Designing a nanobody against the cysteine protease Prp

A binder must repay the cost of stripping water from a protein surface, and this is a delicate task where nonpolar side chains lie among charged ones. The site considered here, on the ribosomal processing cysteine protease Prp, is such a surface, assembled from helix, strands and loops. Every structure and every effect on binding described below comes from computer prediction, and none has been measured.

The target sequence is: MIHIMIAVDTDGNLRSLKAEGHSMSAAKGSNIICAAVSAQLRSVVRVLQNGIGLKSLVSADRDGLLELSVETEDGENRWLTGVTDVLLAGLIEIERENPRECSIKLVKIE

The starting nanobody is: QVQLVESGGGLVQPGRSLRLSCAASGYPLAVFDLAWYRQAPGKQRELVASITKGGSTNYADSVKGRFTISRDNGKNTVYLQMNSLKPEDTAVYYCNVYGYGYWGQGTQVTVSS

This is the structural model for those sequences.
Amino acid sequence: MIHIMIAVDTDGNLRSLKAEGHSMSAAKGSNIICAAVSAQLRSVVRVLQNGIGLKSLVSADRDGLLELSVETEDGENRWLTGVTDVLLAGLIEIERENPRECSIKLVKIE
Amino acid sequence: QVQLVESGGGLVQPGRSLRLSCAASGYPLAVFDLAWYRQAPGKQRELVASITKGGSTNYADSVKGRFTISRDNGKNTVYLQMNSLKPEDTAVYYCNVYGYGYWGQGTQVTVSS
């Protein structure tokens, strides 16, 4: 099972993400879900590393742990809000259709 | 995951009011746009009202000025205040995390003399 913890701020901007767990066995469906989650996360990380007006830190290890933190420079960042919305839409749909393979804990921080 | 539970429906006479509530658990509703839909017998489900995470609201023409959507992010709840109810408002009302596949089971509103 893939466990994803996502923290967003009161403006709806991504602040941190921790994803752990990967394909358990070669069970049908599990490999596809891992690939879908990985593709979504890698795309967001790549986009954020080029983001203007923010700083991002990414840590990934070979044990299947991905950690991401994002800090905006002062002011509103509507671009980051848009990236966050796409991330949430993709991951939440994966969890909704595959609740035994993907679990999301979504929290708001201030 | 989010679970949505609607309440507050019932049988009322025309001209009366009802307040629907939708309580959520699992995700904080504060980060989502929310909506109320309704479905009358033999009709398609239609959007009644929506509220963005920033607080902007939109209403179907048939309910403008009579219905008010609101949210209380602290209670993880969205509301629909329905005033001046008409028989054509009779339907099952559903709350929804807009753009996502999360729906409540609905609450029946019947407006009849």

Residues are numbered sequentially along each chain, not by an antibody convention. Each mutant is compared with the parent sequence, meaning the best design so far, and all edits are in the nanobody. The first parent is the starting design, which the prediction cannot place reliably on Prp.

1. The mutant Gly26Asp/Tyr27Trp/Val31Pro is predicted to outperform the parent sequence. All three edits lie in CDR1, the first binding loop, and a defined complex now appears. Pro31 rests against Val8, Gly12 and Leu88 of Prp, Trp27 lies on the target's Leu106, and Asp26 grazes that same leucine. Burial of nonpolar surface plausibly helps, although this comparison cannot divide the credit. All three edits are carried forward.

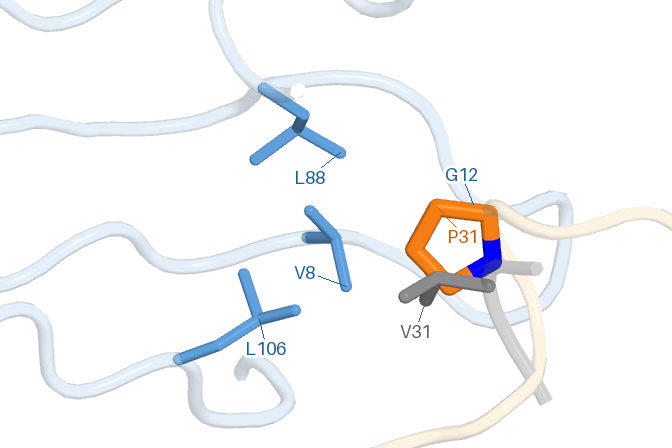
Val31Pro is shown with the old side chain in gray, the new one in orange, and target residues Val8, Gly12, Leu88 and Leu106 in blue. In every panel, a dashed line is a polar contact in that particular model; the text goes by what most predictions agree on, which may be fewer bonds.

2. If Tyr100Leu is made, the parent sequence is expected to remain by far the better binder. Tyr100, in CDR3, covers Ala89 and Ile92 of the target helix, and its backbone forms a hydrogen bond to the target's Arg96. The mutant has no dependable placement. In this parent's arrangement, the shorter leucine may be unable to replace the broad face of the ring.

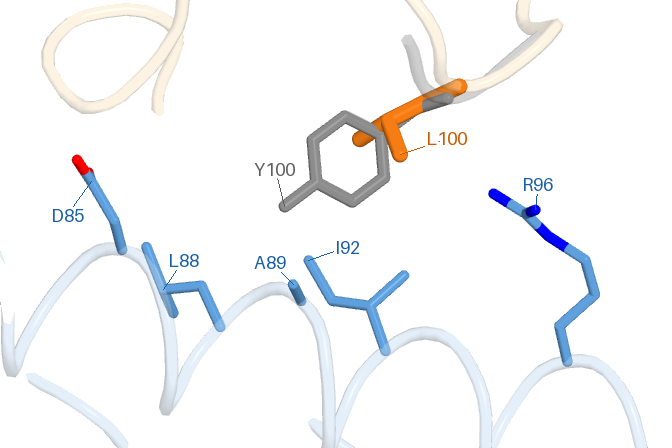
Tyr100Leu is overlaid on the parent's pose beside target residues Leu88, Ala89, Ile92 and Arg96.

3. What Trp27Tyr does to predicted binding is essentially nothing. Either ring lies against Leu106 of Prp, while other contacts are traded. The backbones of nanobody Ser25 and Asp26 gain hydrogen bonds to the target's Lys108, which Asn76 also meets. Meanwhile Pro31 leaves the target's Gly12, Phe32 leaves its Leu88, and Asn73 loses a hydrogen bond to its Thr10 backbone. These changes apparently balance, and Trp27 stays.

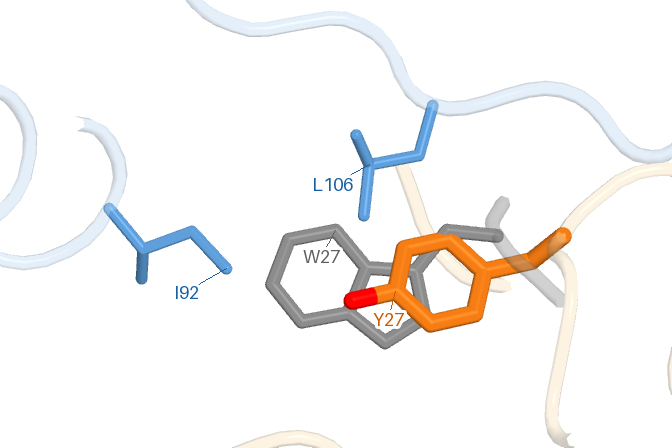
Trp27Tyr is shown with target residues Ile92 and Leu106.

4. The binder is changed by Leu29Ile/Tyr98Pro/Tyr100Leu, and a severe impairment of binding is predicted. No convincing complex remains. Neither Leu29 in CDR1 nor Tyr98 in CDR3 has a lasting contact with Prp in the parent, whereas Tyr100 lies on the target helix. Since Tyr100Leu alone is already damaging, it could account for the result, and little is learned about its companions.

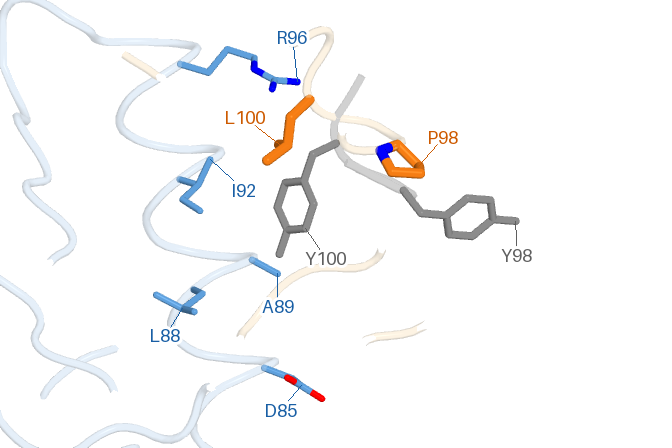
Tyr100Leu and Tyr98Pro are shown with target residues Asp85, Leu88, Ala89, Ile92 and Arg96.

5. For Pro28Ile, the prediction in brief is much worse binding. Pro28, in CDR1, fits against Val8, Leu106, Val107 and Lys108 on the target's strands, but with isoleucine the nanobody's position becomes uncertain. Both residues are nonpolar, so this parent may depend on proline's compact shape or on its restraint of the backbone.

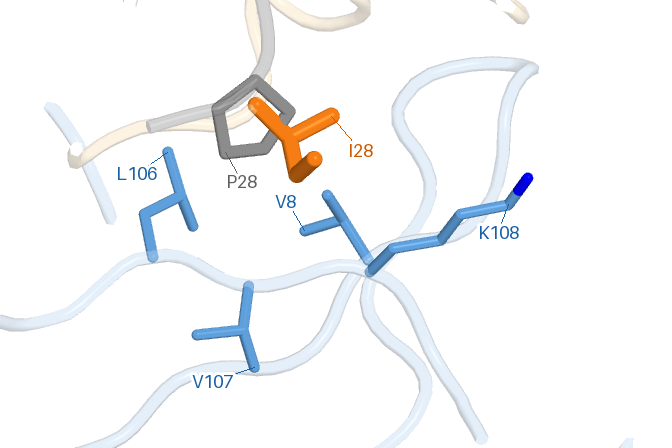
Pro28Ile is shown with target residues Val8, Leu106, Val107 and Lys108.

6. The mutant Phe32Leu/Lys53Met/Tyr102Leu is predicted to fall far short of the parent sequence. In the parent, Phe32 of CDR1 spans the target's Leu88, Ile92 and Leu106, Lys53 of CDR2 forms a salt bridge with its Asp85, and Tyr102 of CDR3 leans on its Ile92. The edits remove two rings and a positive charge, and no reliable complex is found. Any of these losses could be responsible.

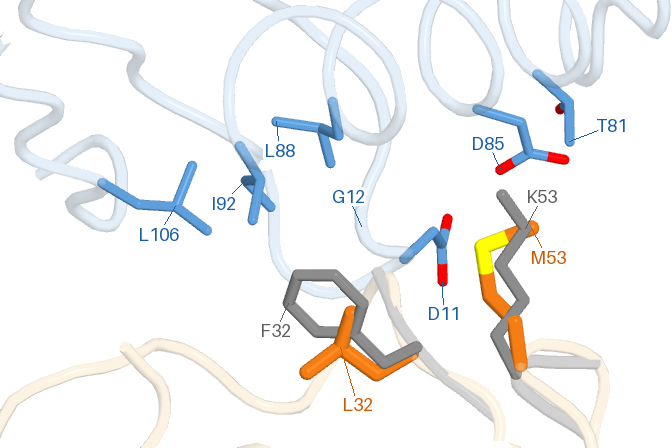
Phe32Leu and Lys53Met are overlaid on the parent's pose near target residues Asp85, Leu88, Ile92 and Leu106.

7. If Pro31Val is made, the parent sequence is expected to be much the stronger binder. This reversion removes the proline lying against Val8, Gly12 and Leu88 of Prp, and the defined placement goes with it. It isolates Pro31 as an important part of the first mutant. Valine is similar in size, which suggests that the ring's shape or rigidity matters more than nonpolar bulk.

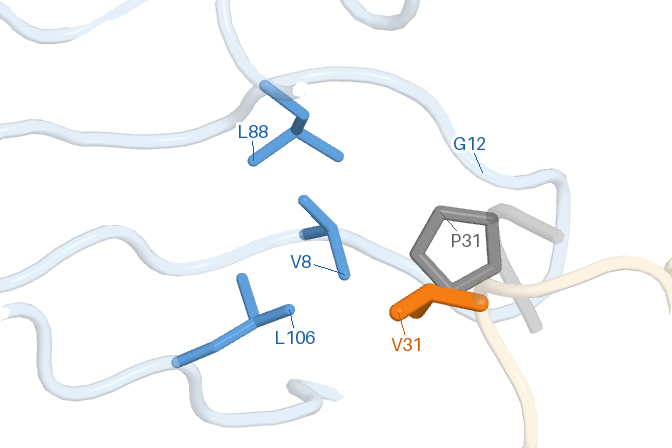
Pro31Val is shown with target residues Val8, Gly12, Leu88 and Leu106.

8. The effect of Asp26Tyr/Phe32Tyr/Lys53Ser on predicted binding is to reduce it sharply. The mutant cannot be positioned with confidence. Asp26 only skims the target's Leu106 in the parent, but Tyr32 brings a hydroxyl to a ring lying among nonpolar target residues, and Ser53 cannot keep the salt bridge to the target's Asp85. Both are plausible costs, though neither is tested alone.

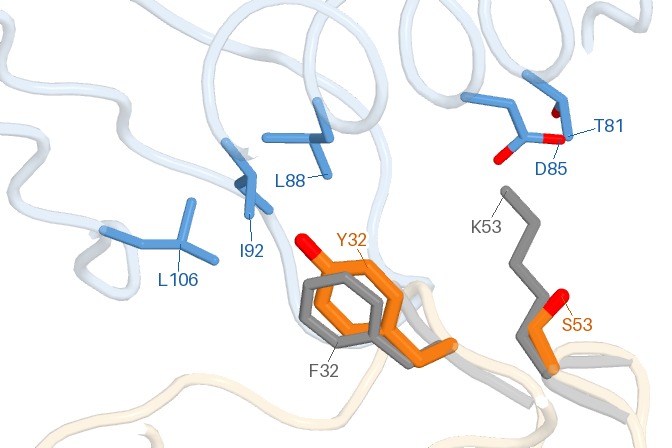
Phe32Tyr and Lys53Ser are overlaid on the parent's pose near target residues Asp85, Leu88, Ile92 and Leu106.

9. The binder is changed by Tyr102Phe, and what follows in the prediction is a large loss of binding. Only a hydroxyl is removed, yet the complex is no longer well defined. Tyr102 lies against Ile92 of Prp, as phenylalanine should also be able to do, so the contacts do not explain this result.

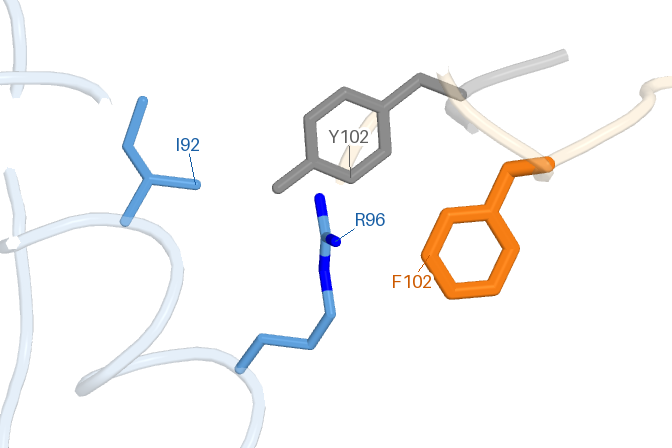
Tyr102Phe is overlaid on the parent's pose beside target residues Ile92 and Arg96.

10. For Trp27Tyr/Ala30Phe/Tyr98Gly, the forecast is far weaker binding. The nanobody finds no settled position. Tyr27 is tolerated alone, which directs suspicion to the other edits. Ala30, in CDR1, just reaches the target loop from Asp9 to Gly12, where a phenyl ring may lack room. Tyr98 has no steady partner on Prp, but glycine there could loosen CDR3.

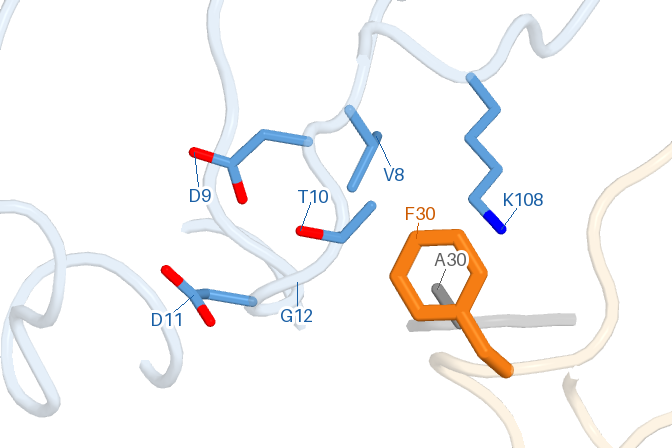
Ala30Phe is shown with target residues Val8, Asp9, Thr10, Asp11 and Gly12.

11. The mutant Phe32Ala/Lys53Leu/Tyr102Thr is predicted to underperform the parent sequence by a wide margin. It yields no trustworthy complex. Alanine and threonine offer much less surface than the rings that meet the target's Leu88, Ile92 and Leu106, and leucine cannot pair with its Asp85. As in mutants 6 and 8, positions 32 and 53 change together, so their contributions remain entangled.

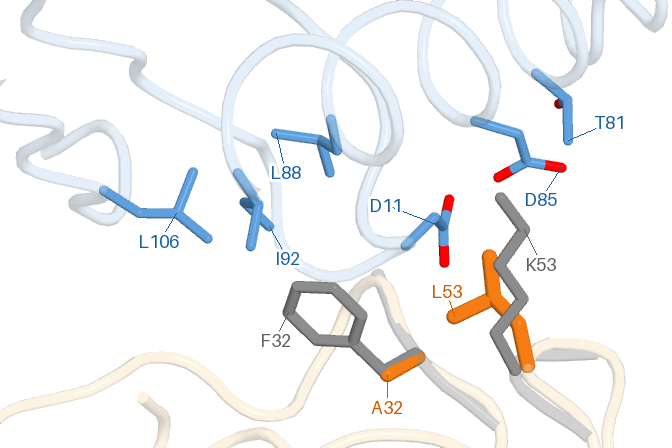
Phe32Ala and Lys53Leu are overlaid on the parent's pose near target residues Asp85, Leu88, Ile92 and Leu106.

12. If Pro28Thr is made, the parent sequence is expected to remain the better binder. Proline's fit against the target's Val8 and Leu106 through Lys108 gives way to an uncertain placement. The penalty is smaller than with isoleucine, so threonine's polarity is unlikely to be the main cause. What the two edits share is loss of the proline ring.

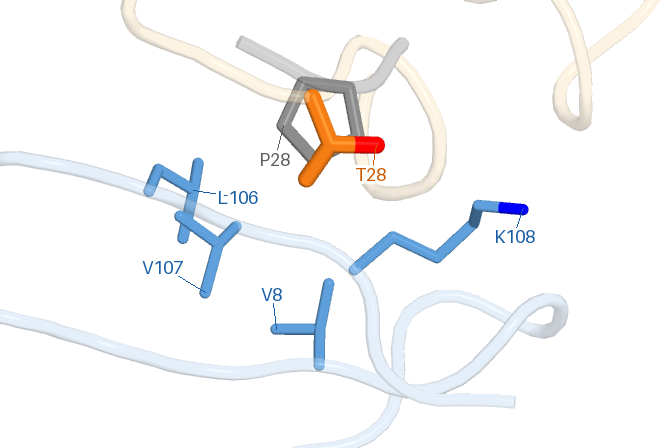
Pro28Thr is shown with target residues Val8, Leu106, Val107 and Lys108.

13. What Tyr98Pro does to predicted binding is improve it. Neither tyrosine nor proline keeps a steady contact with Prp, so the contacts offer no explanation. Proline may act indirectly, by limiting the conformations open to CDR3. The result also suggests that this edit was not the main liability in mutant 4. Pro98 joins the parent sequence.

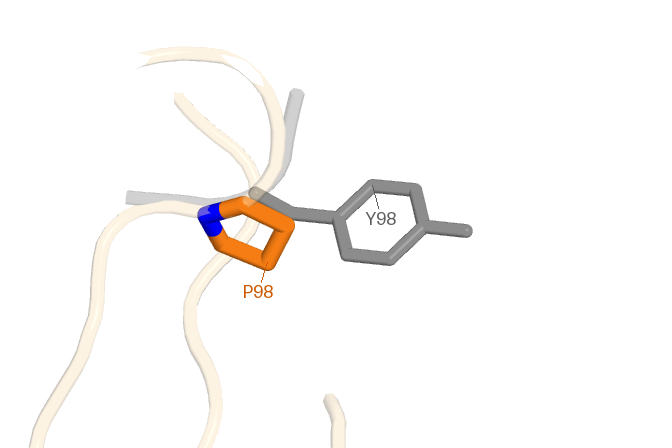
Tyr98Pro is shown with no target residue near enough to be drawn.

14. The binder is changed by Pro28Ile/Tyr100Ile/Tyr102Leu, and enhanced binding is predicted. The nanobody shifts on Prp. Ile28 keeps contact with the target's Leu106, Val107 and Lys108, and adds a backbone-to-backbone hydrogen bond with Leu106; unlike proline, it has an amide hydrogen to donate. Position 100 moves from the target's Ala89, Ile92 and Arg96 to its Asp85 and Leu88, while Leu102, like the tyrosine in this parent, only brushes Ile92. Framework Val2 gains contacts with the target's Glu95 and Ile104, including a hydrogen bond from its backbone to Glu95, and Pro31 loses its close fit. Pro28Ile was harmful alone in the earlier parent, so its effect seems to depend on its neighbors, perhaps including Pro98. No single edit can be credited, and all three are carried forward.

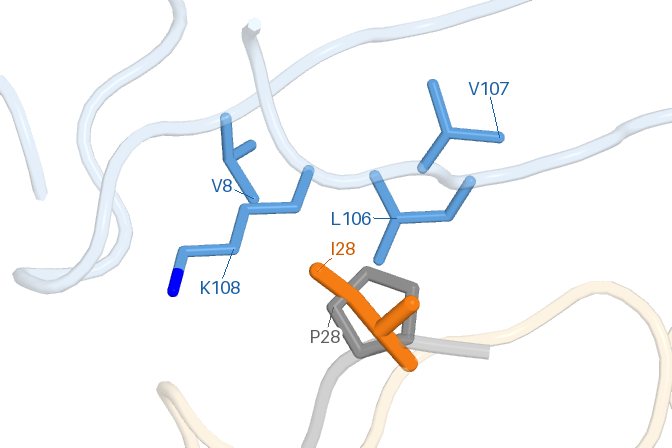
Pro28Ile is shown with target residues Val8, Leu106, Val107 and Lys108.

15. For Asp26Glu/Pro31Asn/Ile100Trp, the prediction in brief is much poorer binding. No clear binding arrangement survives. In the parent, Asp26 lies against the target's Lys105 and pairs its backbone with Leu106, Pro31 lightly meets the stretch from Val8 to Gly12, and Ile100 sits on Asp85 and Leu88. Tryptophan may crowd the helix, or asparagine may relax CDR1, but the causes cannot be separated.

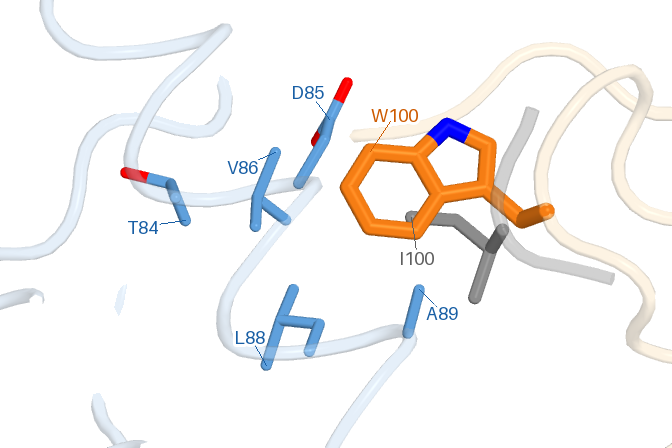
Ile100Trp is overlaid on the parent's pose beside target residues Thr84, Asp85, Leu88 and Ala89.

16. The mutant Asp26Gly is predicted to underperform the parent sequence. Glycine preserves the backbone hydrogen bond with Leu106 of Prp but loses the contact with Lys105. The aspartate side chain therefore appears useful, perhaps because its negative charge suits the nearby lysine, although no salt bridge is seen. Glycine's flexibility may add to the cost.

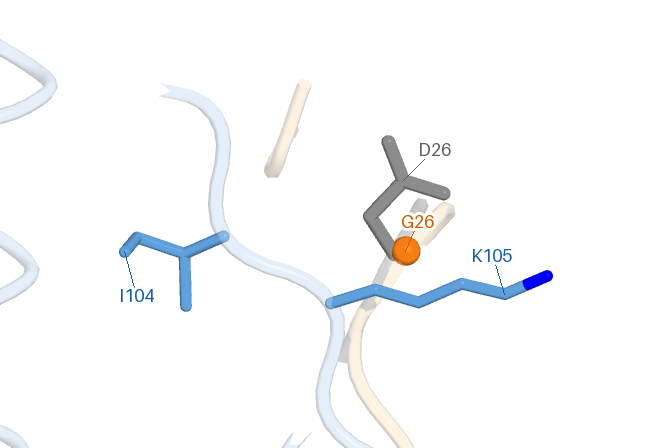
Asp26Gly is shown with target residues Ile104 and Lys105.

17. If Ile100Leu is made, the parent sequence is expected to be matched as a binder. Leucine keeps the contact with the target's Asp85 and gives up that with Leu88, at no evident cost. Leucine here was very damaging in mutant 2, so the shifted arrangement seems to ask something different of this position. Ile100 is retained.

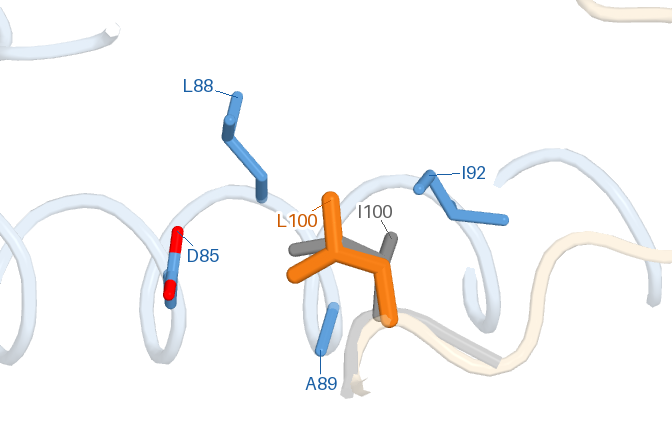
Ile100Leu is shown with target residues Asp85, Leu88, Ala89 and Ile92.

18. The effect of Ile28Trp on predicted binding is negligible. Tryptophan preserves the backbone hydrogen bond to the target's Leu106 and the contacts from Leu106 to Lys108, and it also reaches Val8, Asp9 and Thr10. Nanobody Pro31 closes on the target's Thr10 and Gly12. A broader contact is thus not necessarily a better one, possibly because covering polar loop residues costs as much as it gains. Ile28 is retained.

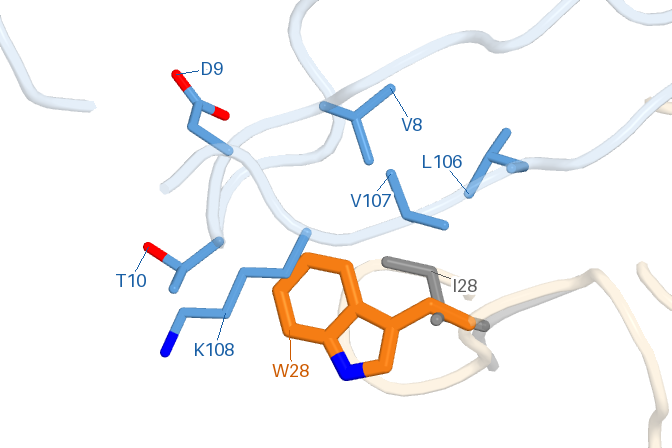
Ile28Trp is shown with target residues Val8, Asp9, Thr10, Leu106, Val107 and Lys108.

The best design overall is mutant 14, which carries Gly26Asp/Tyr27Trp/Pro28Ile/Val31Pro/Tyr98Pro/Tyr100Ile/Tyr102Leu. It is predicted to bind far better than the starting nanobody, although confidence in its interface is only moderate.

Its sequence is: QVQLVESGGGLVQPGRSLRLSCAASDWILAPFDLAWYRQAPGKQRELVASITKGGSTNYADSVKGRFTISRDNGKNTVYLQMNSLKPEDTAVYYCNVPGIGLWGQGTQVTVSS

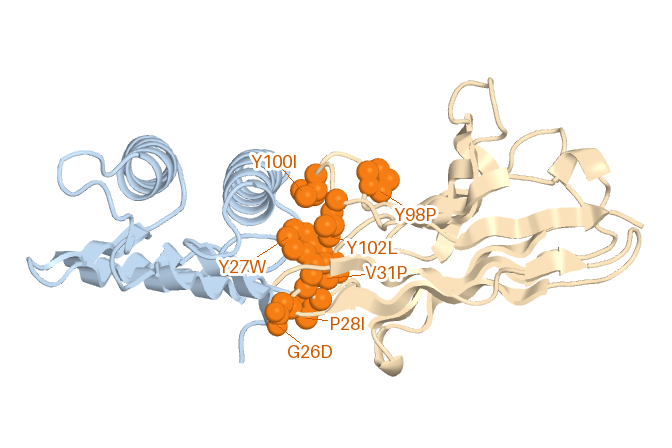
The whole final complex is shown with the target in pale blue, the nanobody in pale orange, and the side chains that differ from the start as orange spheres.

The predictions favor a binder that covers the nonpolar patch formed by Leu88, Ile92 and Leu106 of Prp and pairs its backbone with the strand at Leu106. CDR1 does most of this work. Aromatic Trp27 and Phe32 cover the patch, with tyrosine an equal at position 27 in an earlier parent. Asp26 and Ile28 supply the backbone hydrogen bonds. Position 26 prefers aspartate to glycine beside the target's Lys105, and position 28 accepts either isoleucine or tryptophan.

Around this core, the predictions favor isoleucine or leucine at position 100 against the target helix, and prolines at 31 and 98, probably for loop shape. Lys53 ends up hydrogen bonded to the backbone of the target's Asp11, while framework Gln1 and Val2 meet its Glu95.

They disfavor replacing Pro31, and combinations that alter Phe32 and Lys53 together. Large rings at positions 30 and 100 are suspect in the poses where they were introduced, though neither was tested alone. Above all, the preferences at positions 28, 100 and 102 appear to depend on one another and on the pose, so an edit judged in one parent should be judged afresh in the next.